# Side-chain replacements in a minibinder against a Streptosporangium XRE-family regulator

The surface covered by the binder joins a short stretch of strands to a neighbouring helix, with a hydrophobic patch between them and charged side chains along its edges. It belongs to a Streptosporangium transcriptional regulator with an XRE-family helix-turn-helix domain. The binder is a helical miniprotein of 80 residues. Every structure and binding outcome here is computed, not measured.

Target sequence: MTHLMKRLDEHRRSQGITLVVVAGQLGTYKSTLSKWSSGSDSPLFHRAVAYASAVNARIVLPHQGRVLAEGLDIVDALPDLRRFVGAPYRRMAARVGLHYKTLETFEARTGPRYLSTVEMYAAGLGLSLGMLPAVELAVAP

Starting binder: DEDDEEEERIDAAVLIAAIRFLRAAREGENIKEAARDLQEVAEELIKKAKNGKLRKFLERVKEVASGLDAEELIKAFRSR

The predicted pose of the binder on its target:
Amino acid sequence: MTHLMKRLDEHRRSQGITLVVVAGQLGTYKSTLSKWSSGSDSPLFHRAVAYASAVNARIVLPHQGRVLAEGLDIVDALPDLRRFVGAPYRRMAARVGLHYKTLETFEARTGPRYLSTVEMYAAGLGLSLGMLPAVELAVAP
Amino acid sequence: DEDDEEEERIDAAVLIAAIRFLRAAREGENIKEAARDLQEVAEELIKKAKNGKLRKFLERVKEVASGLDAEELIKAFRSR
């Protein structure tokens, strides 16, 4: 469920960034971040995106070697993708072992989403969230 | 006809452009630019299309984009 947060934690360590720095940037405690990385707790998606930014990474929705959406835009892109591919909630739910109402509620709900819910919705479409390093070298004339 | 797997044959480029068009329509900004980008991607993919069904779908996407109609775009994807 939270494999993404484990990967972000590994990336954080590879960048030499301490949990104290990330906790400070997000306005939270180190223990909270550790629970996200271990899978003990799932963050709200916007907090996962903030974590990625704090460690110079992007949360992305990859497909066919391209990025369909990234960051907070993923929340709206997933329902658009479902509508485009015509995937019924029953097929998606069966693929990930959920009741279809969980996926239907995702689209109807306003406000923040848990990372785990975003991950399961994507999995229902045969997609998975990924992370990439921040893009800072693509500036050209 | 081996083209029964249309979902896997839709290039991510058209999906990206379509998502951006829907976002532009929701925000009420840059709708014409997003539509033009979607038309351009569709035109490029029409040139590469080996499947008549895929080509017809991409022509429909191009037509719908030129009309700036987000709901018709969704219908075009659903009916492909």

At the start, the binder's first helix lays Ala12 and Ile16 against the target's strands, and Leu15, Ala18, Ile19 and Leu22 against its helix. Binder Asp11, Arg23 and Arg26 form salt bridges with target Arg66, Asp73 and Asp80, respectively. The binder's fourth helix covers target Arg83, Phe84 and Gly86. Each mutant carries replacements in the binder and is compared with its parent, the best design up to that point.

## I10V, A12P and I19E

Applied to the starting design, I10V, A12P and I19E are predicted to strongly disfavor binding. In the parent, binder Ile10 only grazes target Gln64, Ala12 makes a backbone hydrogen bond to that residue, and Ile19 rests on target Ala77 and Leu81. The mutant has no reliable pose. Proline may distort the helix and glutamate would put charge on a hydrophobic patch, but their effects cannot be separated.

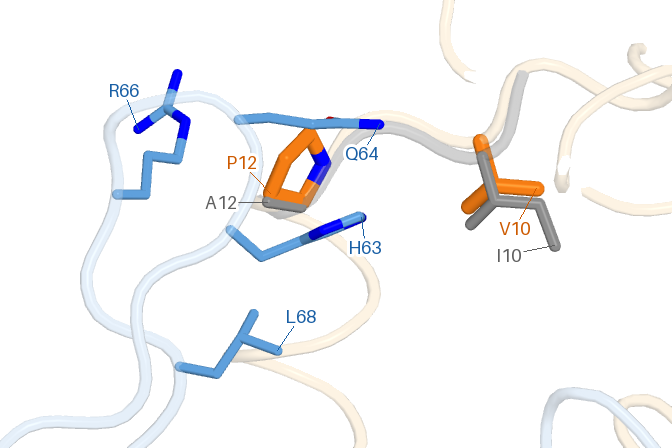
A12P and I10V overlaid on the parent's pose, with old side chains gray, new ones orange, and target His63, Gln64, Arg66 and Leu68 blue. Dashes in these pictures mark polar contacts in a single prediction; the discussion ignores those that don't recur across predictions.

## I16L, I19E and R80L

The prediction for I16L, I19E and R80L is impaired binding. Binder Ile16 normally lies along target Arg66, Val67 and Leu68, while the binder's terminal Arg80 just brushes target Phe84 and Val85. The mutant cannot be placed with confidence. Burying glutamate at position 19 is again a plausible cost, though the other replacements may contribute.

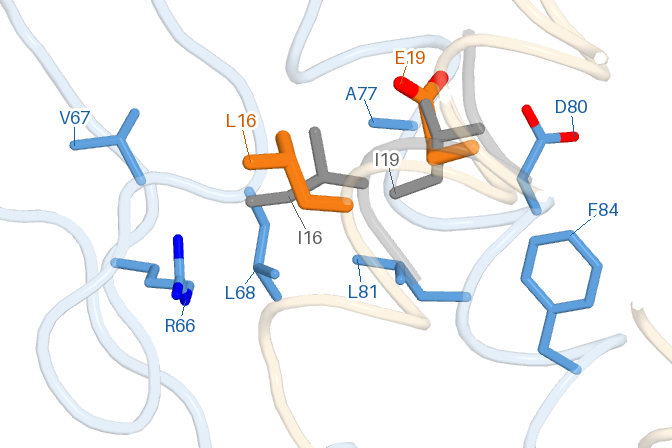
I19E and I16L near target Val67, Leu68, Ala77 and Leu81.

## R23Q, F77L and R78I

When R23Q, F77L and R78I are introduced, the modelled complex is weaker and its arrangement uncertain. In the parent, binder Arg23 pairs with target Asp73, Phe77 leans on target Phe84, and Arg78 touches target Gly86. Glutamine cannot keep the salt bridge and leucine gives up an aromatic face, and either loss could matter.

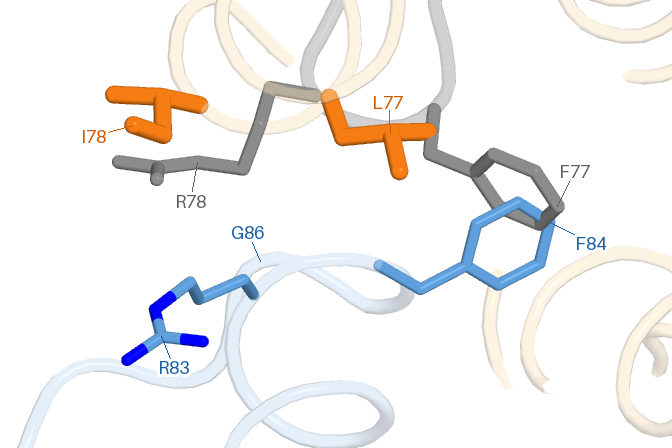
F77L and R78I beside target Arg83, Phe84 and Gly86.

## R78Q

On its own, R78Q is predicted to strongly favor binding. Binder Arg78 simply rests against target Gly86. Gln78 keeps that contact and adds a hydrogen bond to the backbone of target Arg83. A shorter, neutral amide seems well matched to the end of the target helix, where backbone groups are often available, and it also removes a positive charge near a target arginine. This mutant becomes the parent.

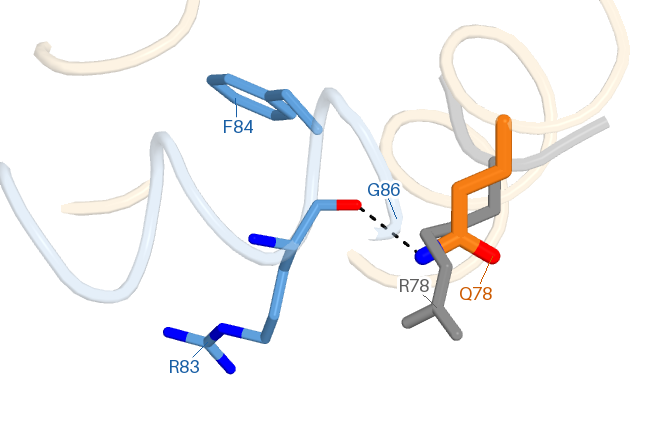
R78Q with target Arg83, Phe84 and Gly86.

## L15M, I16L, L73Q and I74A

Modelling L15M, I16L, L73Q and I74A gives greatly impaired binding, and the pose shifts. Binder Met15 reaches target His63 and Leu81 as well as Leu68, which Leu15 touches in this parent. However, binder Leu16 loses target Arg66 and Val67, and Ala74 loses target Arg83 and Phe84. Binder position 73 has no steady contact before or after. The hydrogen bond from binder Gln78 also disappears, so the new contacts apparently fail to offset losses on both binder helices.

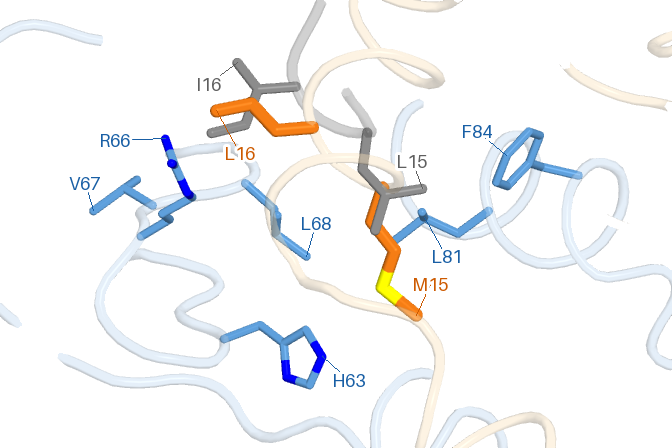
L15M and I16L among target His63, Arg66, Val67, Leu68 and Leu81.

## R23I

With R23I introduced, the predicted complex is much weaker. Binder Ile23 still touches target Asp73 but cannot form arginine's salt bridge, and binder Glu27 now sits close to that same aspartate. Other contacts rearrange too, but the likeliest explanation is that an attraction at this acidic edge gives way to a repulsion.

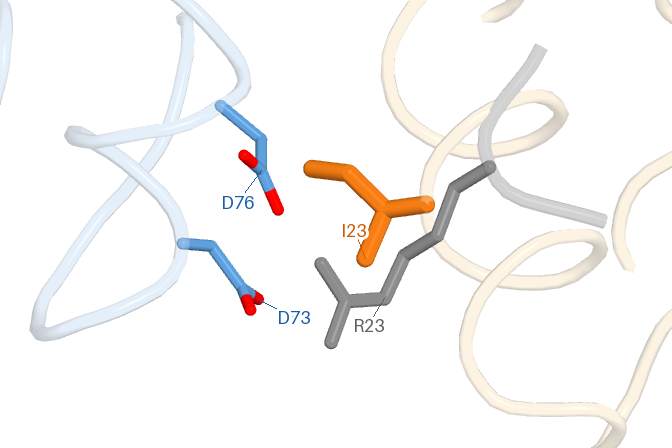
R23I opposite target Asp73 and Asp76.

## A13I, I19L and R23I

Applied to the parent, A13I, I19L and R23I are expected to strongly disfavor binding. Binder Ile13 settles against target Arg66, which alanine hardly reaches. Binder Leu19 keeps target Ala77 and Leu81 and adds Leu68, Asp80 and Phe84. Binder Ile23, however, has no lasting contact. Since R23I is costly alone, the missing salt bridge probably outweighs any benefit of the wider packing.

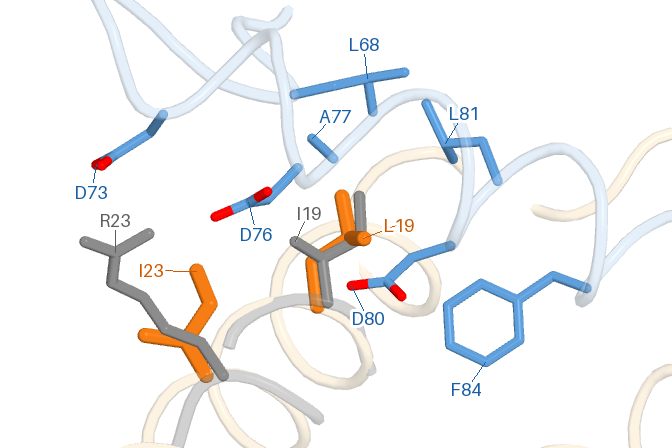
I19L and R23I with target Leu68, Asp73, Ala77, Leu81 and Phe84.

## A18I, I19Y and I74Y

The computed result for A18I, I19Y and I74Y is severely impaired binding, with no dependable pose. In the parent, binder Ala18 and Ile74 both touch target Phe84, and Ile19 fits against target Ala77 and Leu81. Every replacement adds bulk where the chains already meet, which suggests crowding.

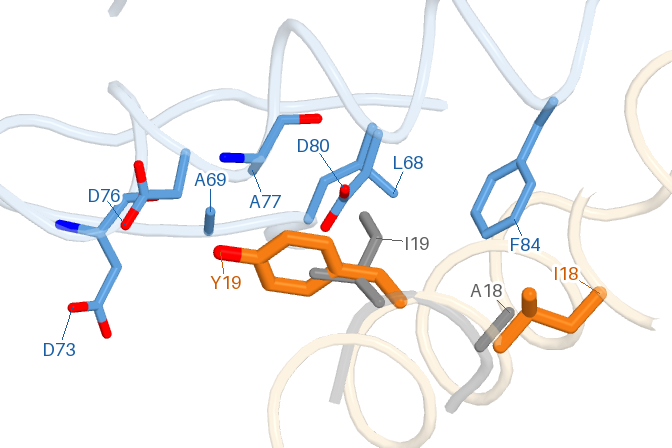
I19Y and A18I overlaid on the parent's pose, near target Leu68, Ala77, Asp80 and Phe84.

## A12D, A13S, I19V and R23A

When A12D, A13S, I19V and R23A are introduced, the complex is predicted to be far weaker, and its geometry is unresolved. Judging from the parent, binder Ala23 forfeits the salt bridge to target Asp73, Val19 offers less surface to target Ala77 and Leu81, and Asp12 brings charge into a close contact with the strands. Binder position 13 has little contact to lose.

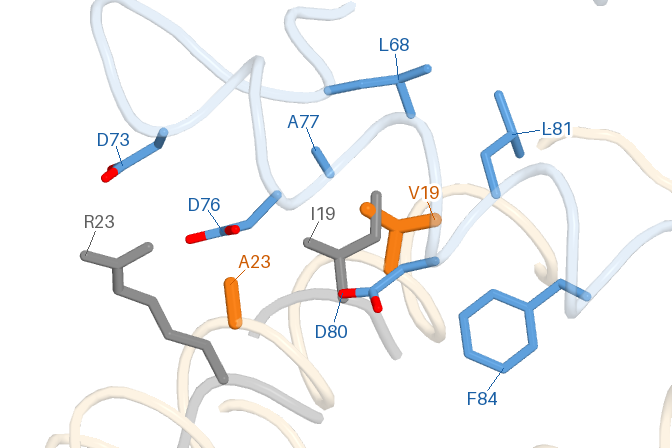
I19V and R23A facing target Asp73, Ala77 and Leu81.

## A12T, L22M and E72M

Together, A12T, L22M and E72M are predicted to favor binding. Binder Thr12 stays against target His63 and Arg66 and hydrogen bonds to Gln64, in place of alanine's backbone bond. Binder Met22 covers target Asp80 and Phe84 as leucine does, and binder position 72 stays out of steady contact. Elsewhere, binder Ile19 gains target Leu68 and binder Arg26 gains a salt bridge to target Asp76, while Ile10 and Gln78 of the binder lose contact with target Gln64 and Gly86, respectively. The first helix may be seated better, although no single replacement can be credited. All three are carried forward.

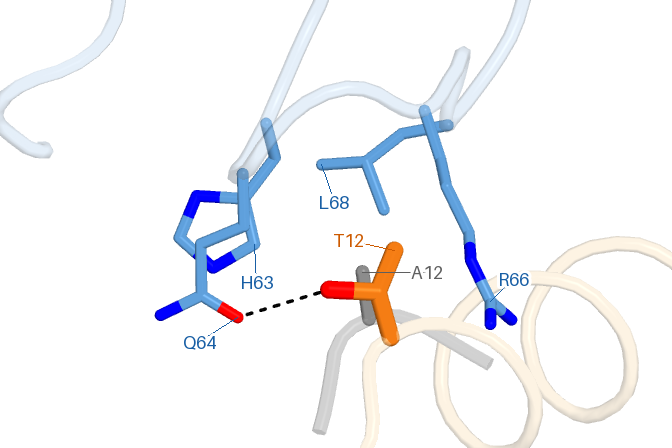
A12T beside target His63, Gln64, Arg66 and Leu68.

## I10V, R26K, I74L and F77L

For I10V, R26K, I74L and F77L, the model returns greatly impaired binding and no trustworthy pose. Binder Arg26 bridges target Asp76 and Asp80 in the parent, a span that lysine's smaller charged group may not manage. The leucines also reshape the binder's contact with target Phe84, whereas binder Ile10 has no steady contact to lose. Keeping charge and hydrophobicity is apparently not enough here.

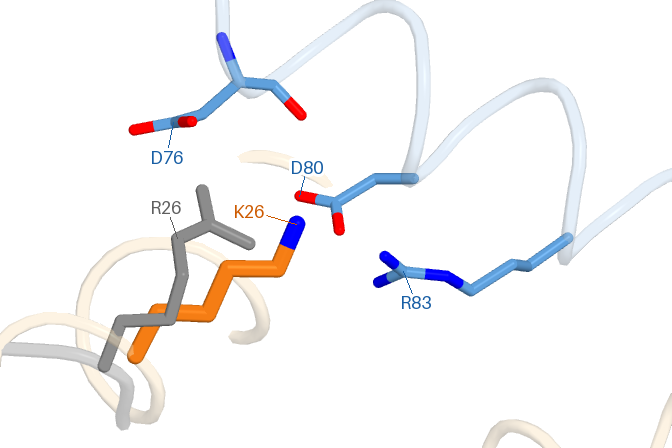
R26K overlaid on the parent's pose, with target Asp76, Asp80 and Arg83.

## I19M, M22L, R23Y and F77Y

Once I19M, M22L, R23Y and F77Y are introduced, the computed complex is much weaker and lacks a clear pose. In the parent, binder Ile19, Met22 and Phe77 cover the hydrophobic patch, and their replacements could in principle do likewise. Tyrosine at binder position 23 cannot form a salt bridge with target Asp73, making it the leading suspect.

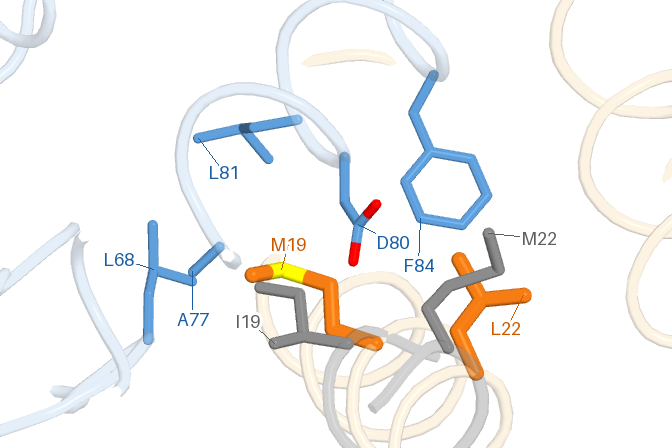
I19M and M22L over target Leu68, Ala77, Asp80, Leu81 and Phe84.

## I19A, M22H, I74V and Q78E

Applied to the parent, I19A, M22H, I74V and Q78E strongly disfavor predicted binding. No reliable pose emerges, so the reasons are inferred from the parent. Binder Ala19 and Val74 shrink hydrophobic contacts, His22 sets a polar ring by target Phe84, and Glu78 lacks the amide that can donate a hydrogen bond to the backbone of target Arg83.

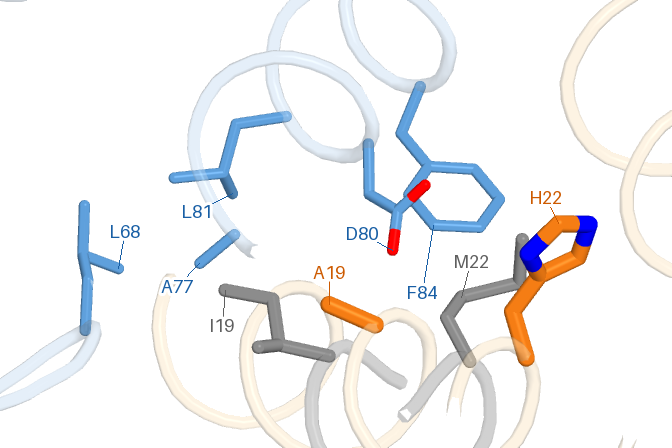
I19A and M22H near target Leu68, Ala77, Asp80, Leu81 and Phe84.

## E8R

The prediction for E8R is essentially unaltered binding. Binder Glu8 has no steady partner on the target, while Arg8 reaches target Gln64. Binder Thr12 trades its hydrogen bond to that glutamine for simple packing, and binder Leu15 picks up target Phe84. These exchanges seem to cancel, and the replacement is not kept.

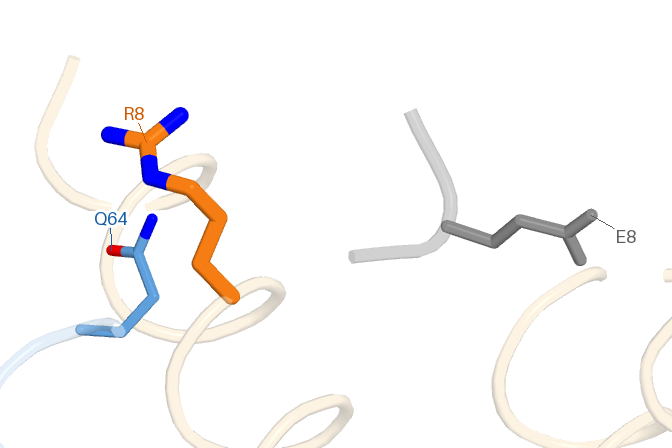
E8R beside target Gln64, with the parent overlaid on the mutant's pose.

## A13I

When A13I is introduced alone, the modelled complex is about as tight as before. Binder Ile13 turns a glancing touch on target Arg66 into real packing. Other contacts are gained, but binder Thr12 loses its hydrogen bond to target Gln64 and binder Ile19 leaves target Ala77. The added surface appears to bring no net benefit, and the parent stays.

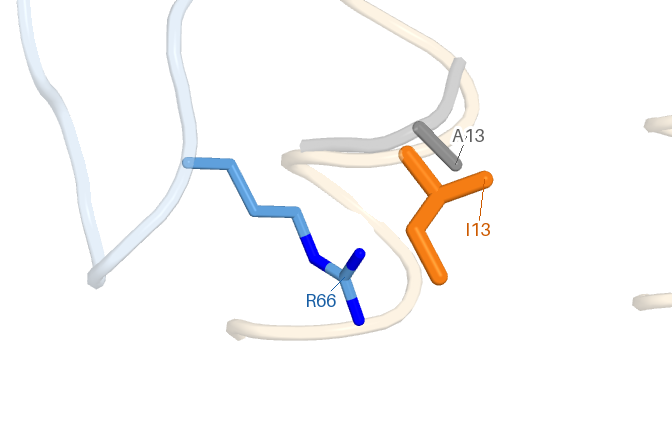
A13I next to target Arg66.

## A13W

In the same parent, A13W is expected to disfavor binding. Binder Trp13 lies against target Arg66, as isoleucine does, and binder Gln78 regains target Gly86. The contacts do not explain the decline, though the large ring may be harder to accommodate.

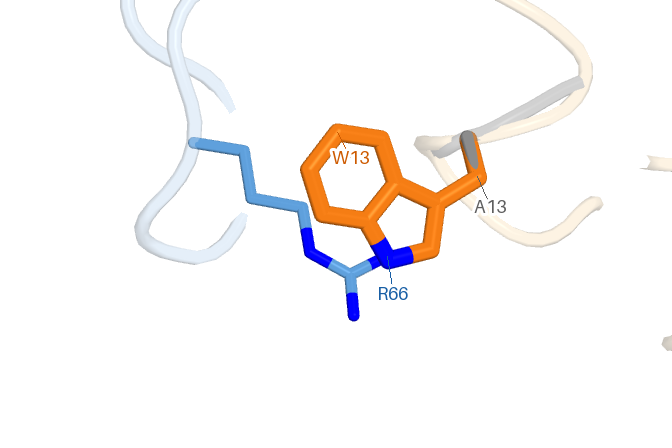
A13W next to target Arg66.

## A13I, I19L, E44A and F77Y

Modelling A13I, I19L, E44A and F77Y gives improved binding. Binder Leu19 retains target Leu68, Ala77 and Leu81 and extends to Phe84. Binder Tyr77 preserves the aromatic contact with target Phe84, which binder Leu15 now joins. Binder Ile13 meets target Arg66, and position 44, on the binder's second helix, has no steady contact in either form.

Against this, binder Thr12 loses its hydrogen bond to target Gln64, and binder Arg9 approaches the like-charged target Arg66. Since A13I is neutral alone, fuller enclosure of target Phe84 is a plausible source of the gain, but no mutant isolates it. All four replacements pass into the parent.

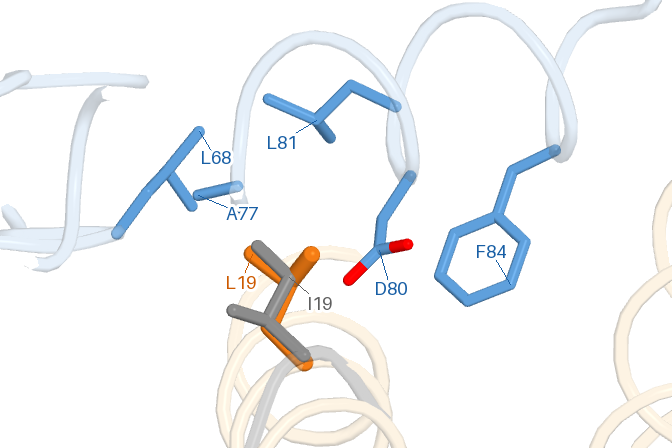
I19L among target Leu68, Ala77, Asp80, Leu81 and Phe84.

## I13L, A18R, R26T and Q78L

With I13L, A18R, R26T and Q78L introduced, the predicted complex is far weaker and has no settled pose. Binder Thr26 cannot keep the salt bridges to target Asp76 and Asp80, and the Leu78 side chain cannot hydrogen bond to target Arg83. Binder Arg18 would also press a long, charged group against target Phe84. These probably matter more than exchanging isoleucine for leucine beside target Arg66.

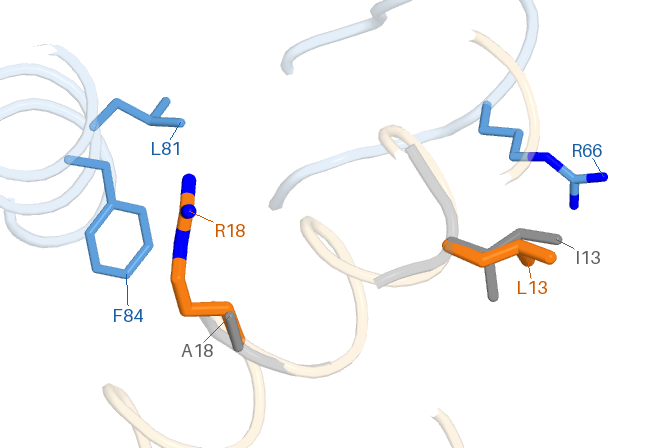
A18R and I13L overlaid on the parent's pose, with target Arg66, Leu81 and Phe84.

## T12D, L15A, R26Q and Y77M

Applied to the parent, T12D, L15A, R26Q and Y77M are computed to strongly disfavor binding, leaving the pose uncertain. Binder Leu15 spans target Leu68, Leu81 and Phe84, which alanine is probably too short to do. Binder Gln26 lacks the charge for the target's aspartates, Met77 removes a ring from beside target Phe84, and Asp12 adds charge against the strands. The blame cannot be apportioned, and the parent is retained.

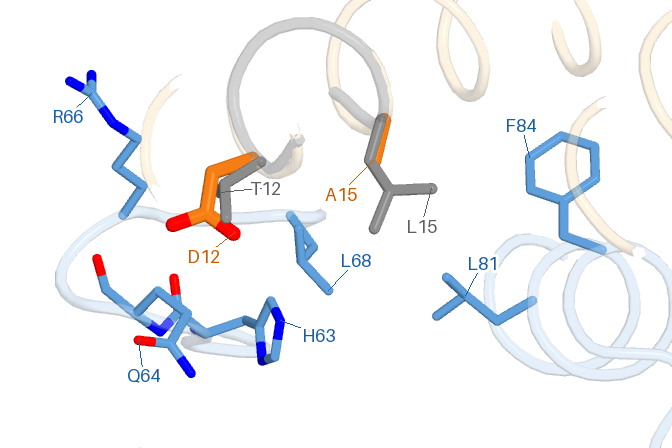
L15A and T12D overlaid on the parent's pose, near target His63, Arg66, Leu68, Leu81 and Phe84.

## A12T, A13I, I19L, L22M, E44A, E72M, F77Y and R78Q combined

The best design overall carries these eight replacements. It is predicted to bind far better than the starting design, and its interface is modelled with confidence.

Final binder: DEDDEEEERIDTIVLIAALRFMRAAREGENIKEAARDLQEVAEALIKKAKNGKLRKFLERVKEVASGLDAEMLIKAYQSR

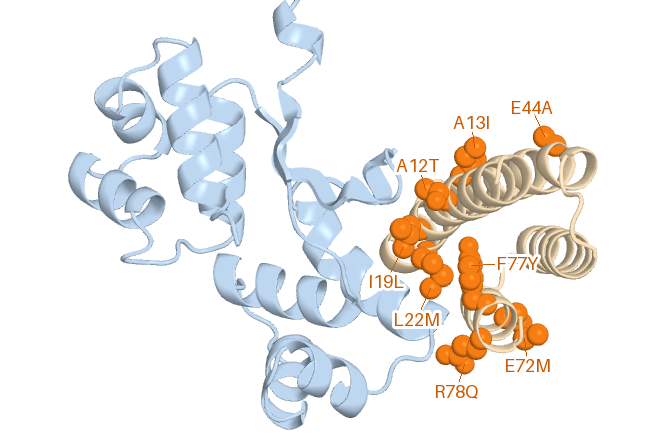
The whole final complex, with the target pale blue, the binder pale orange, and side chains that differ from the start as orange spheres.

## What the target wants from a binder

The predictions favor a closely fitted hydrophobic centre over target Leu68, Ala77, Leu81 and Phe84. Binder Leu15 and Leu19 cover this patch, Ile16 follows the strand, and a small Ala18, Met22, Leu73, Ile74 and an aromatic residue at 77 surround target Phe84. Mutants that put charge here, cut side chains back or add much bulk fare poorly, although all of them carry several replacements.

At the edges, the predictions favor specific polar partners. The clearest evidence, from single replacements, supports binder Arg23 opposite target Asp73 and binder Gln78 at the backbone of target Arg83. Binder Arg26, pairing with target Asp76 and Asp80, also looks worth keeping, though it is only ever replaced in combination.

Along the strands, the predictions favor alanine or threonine at binder position 12 and accept alanine or isoleucine at 13. Proline and aspartate at 12 appear only in losing combinations, and tryptophan at 13 is unfavorable alone. Above all, they argue against giving up the salt bridge to target Asp73 in exchange for more hydrophobic contact.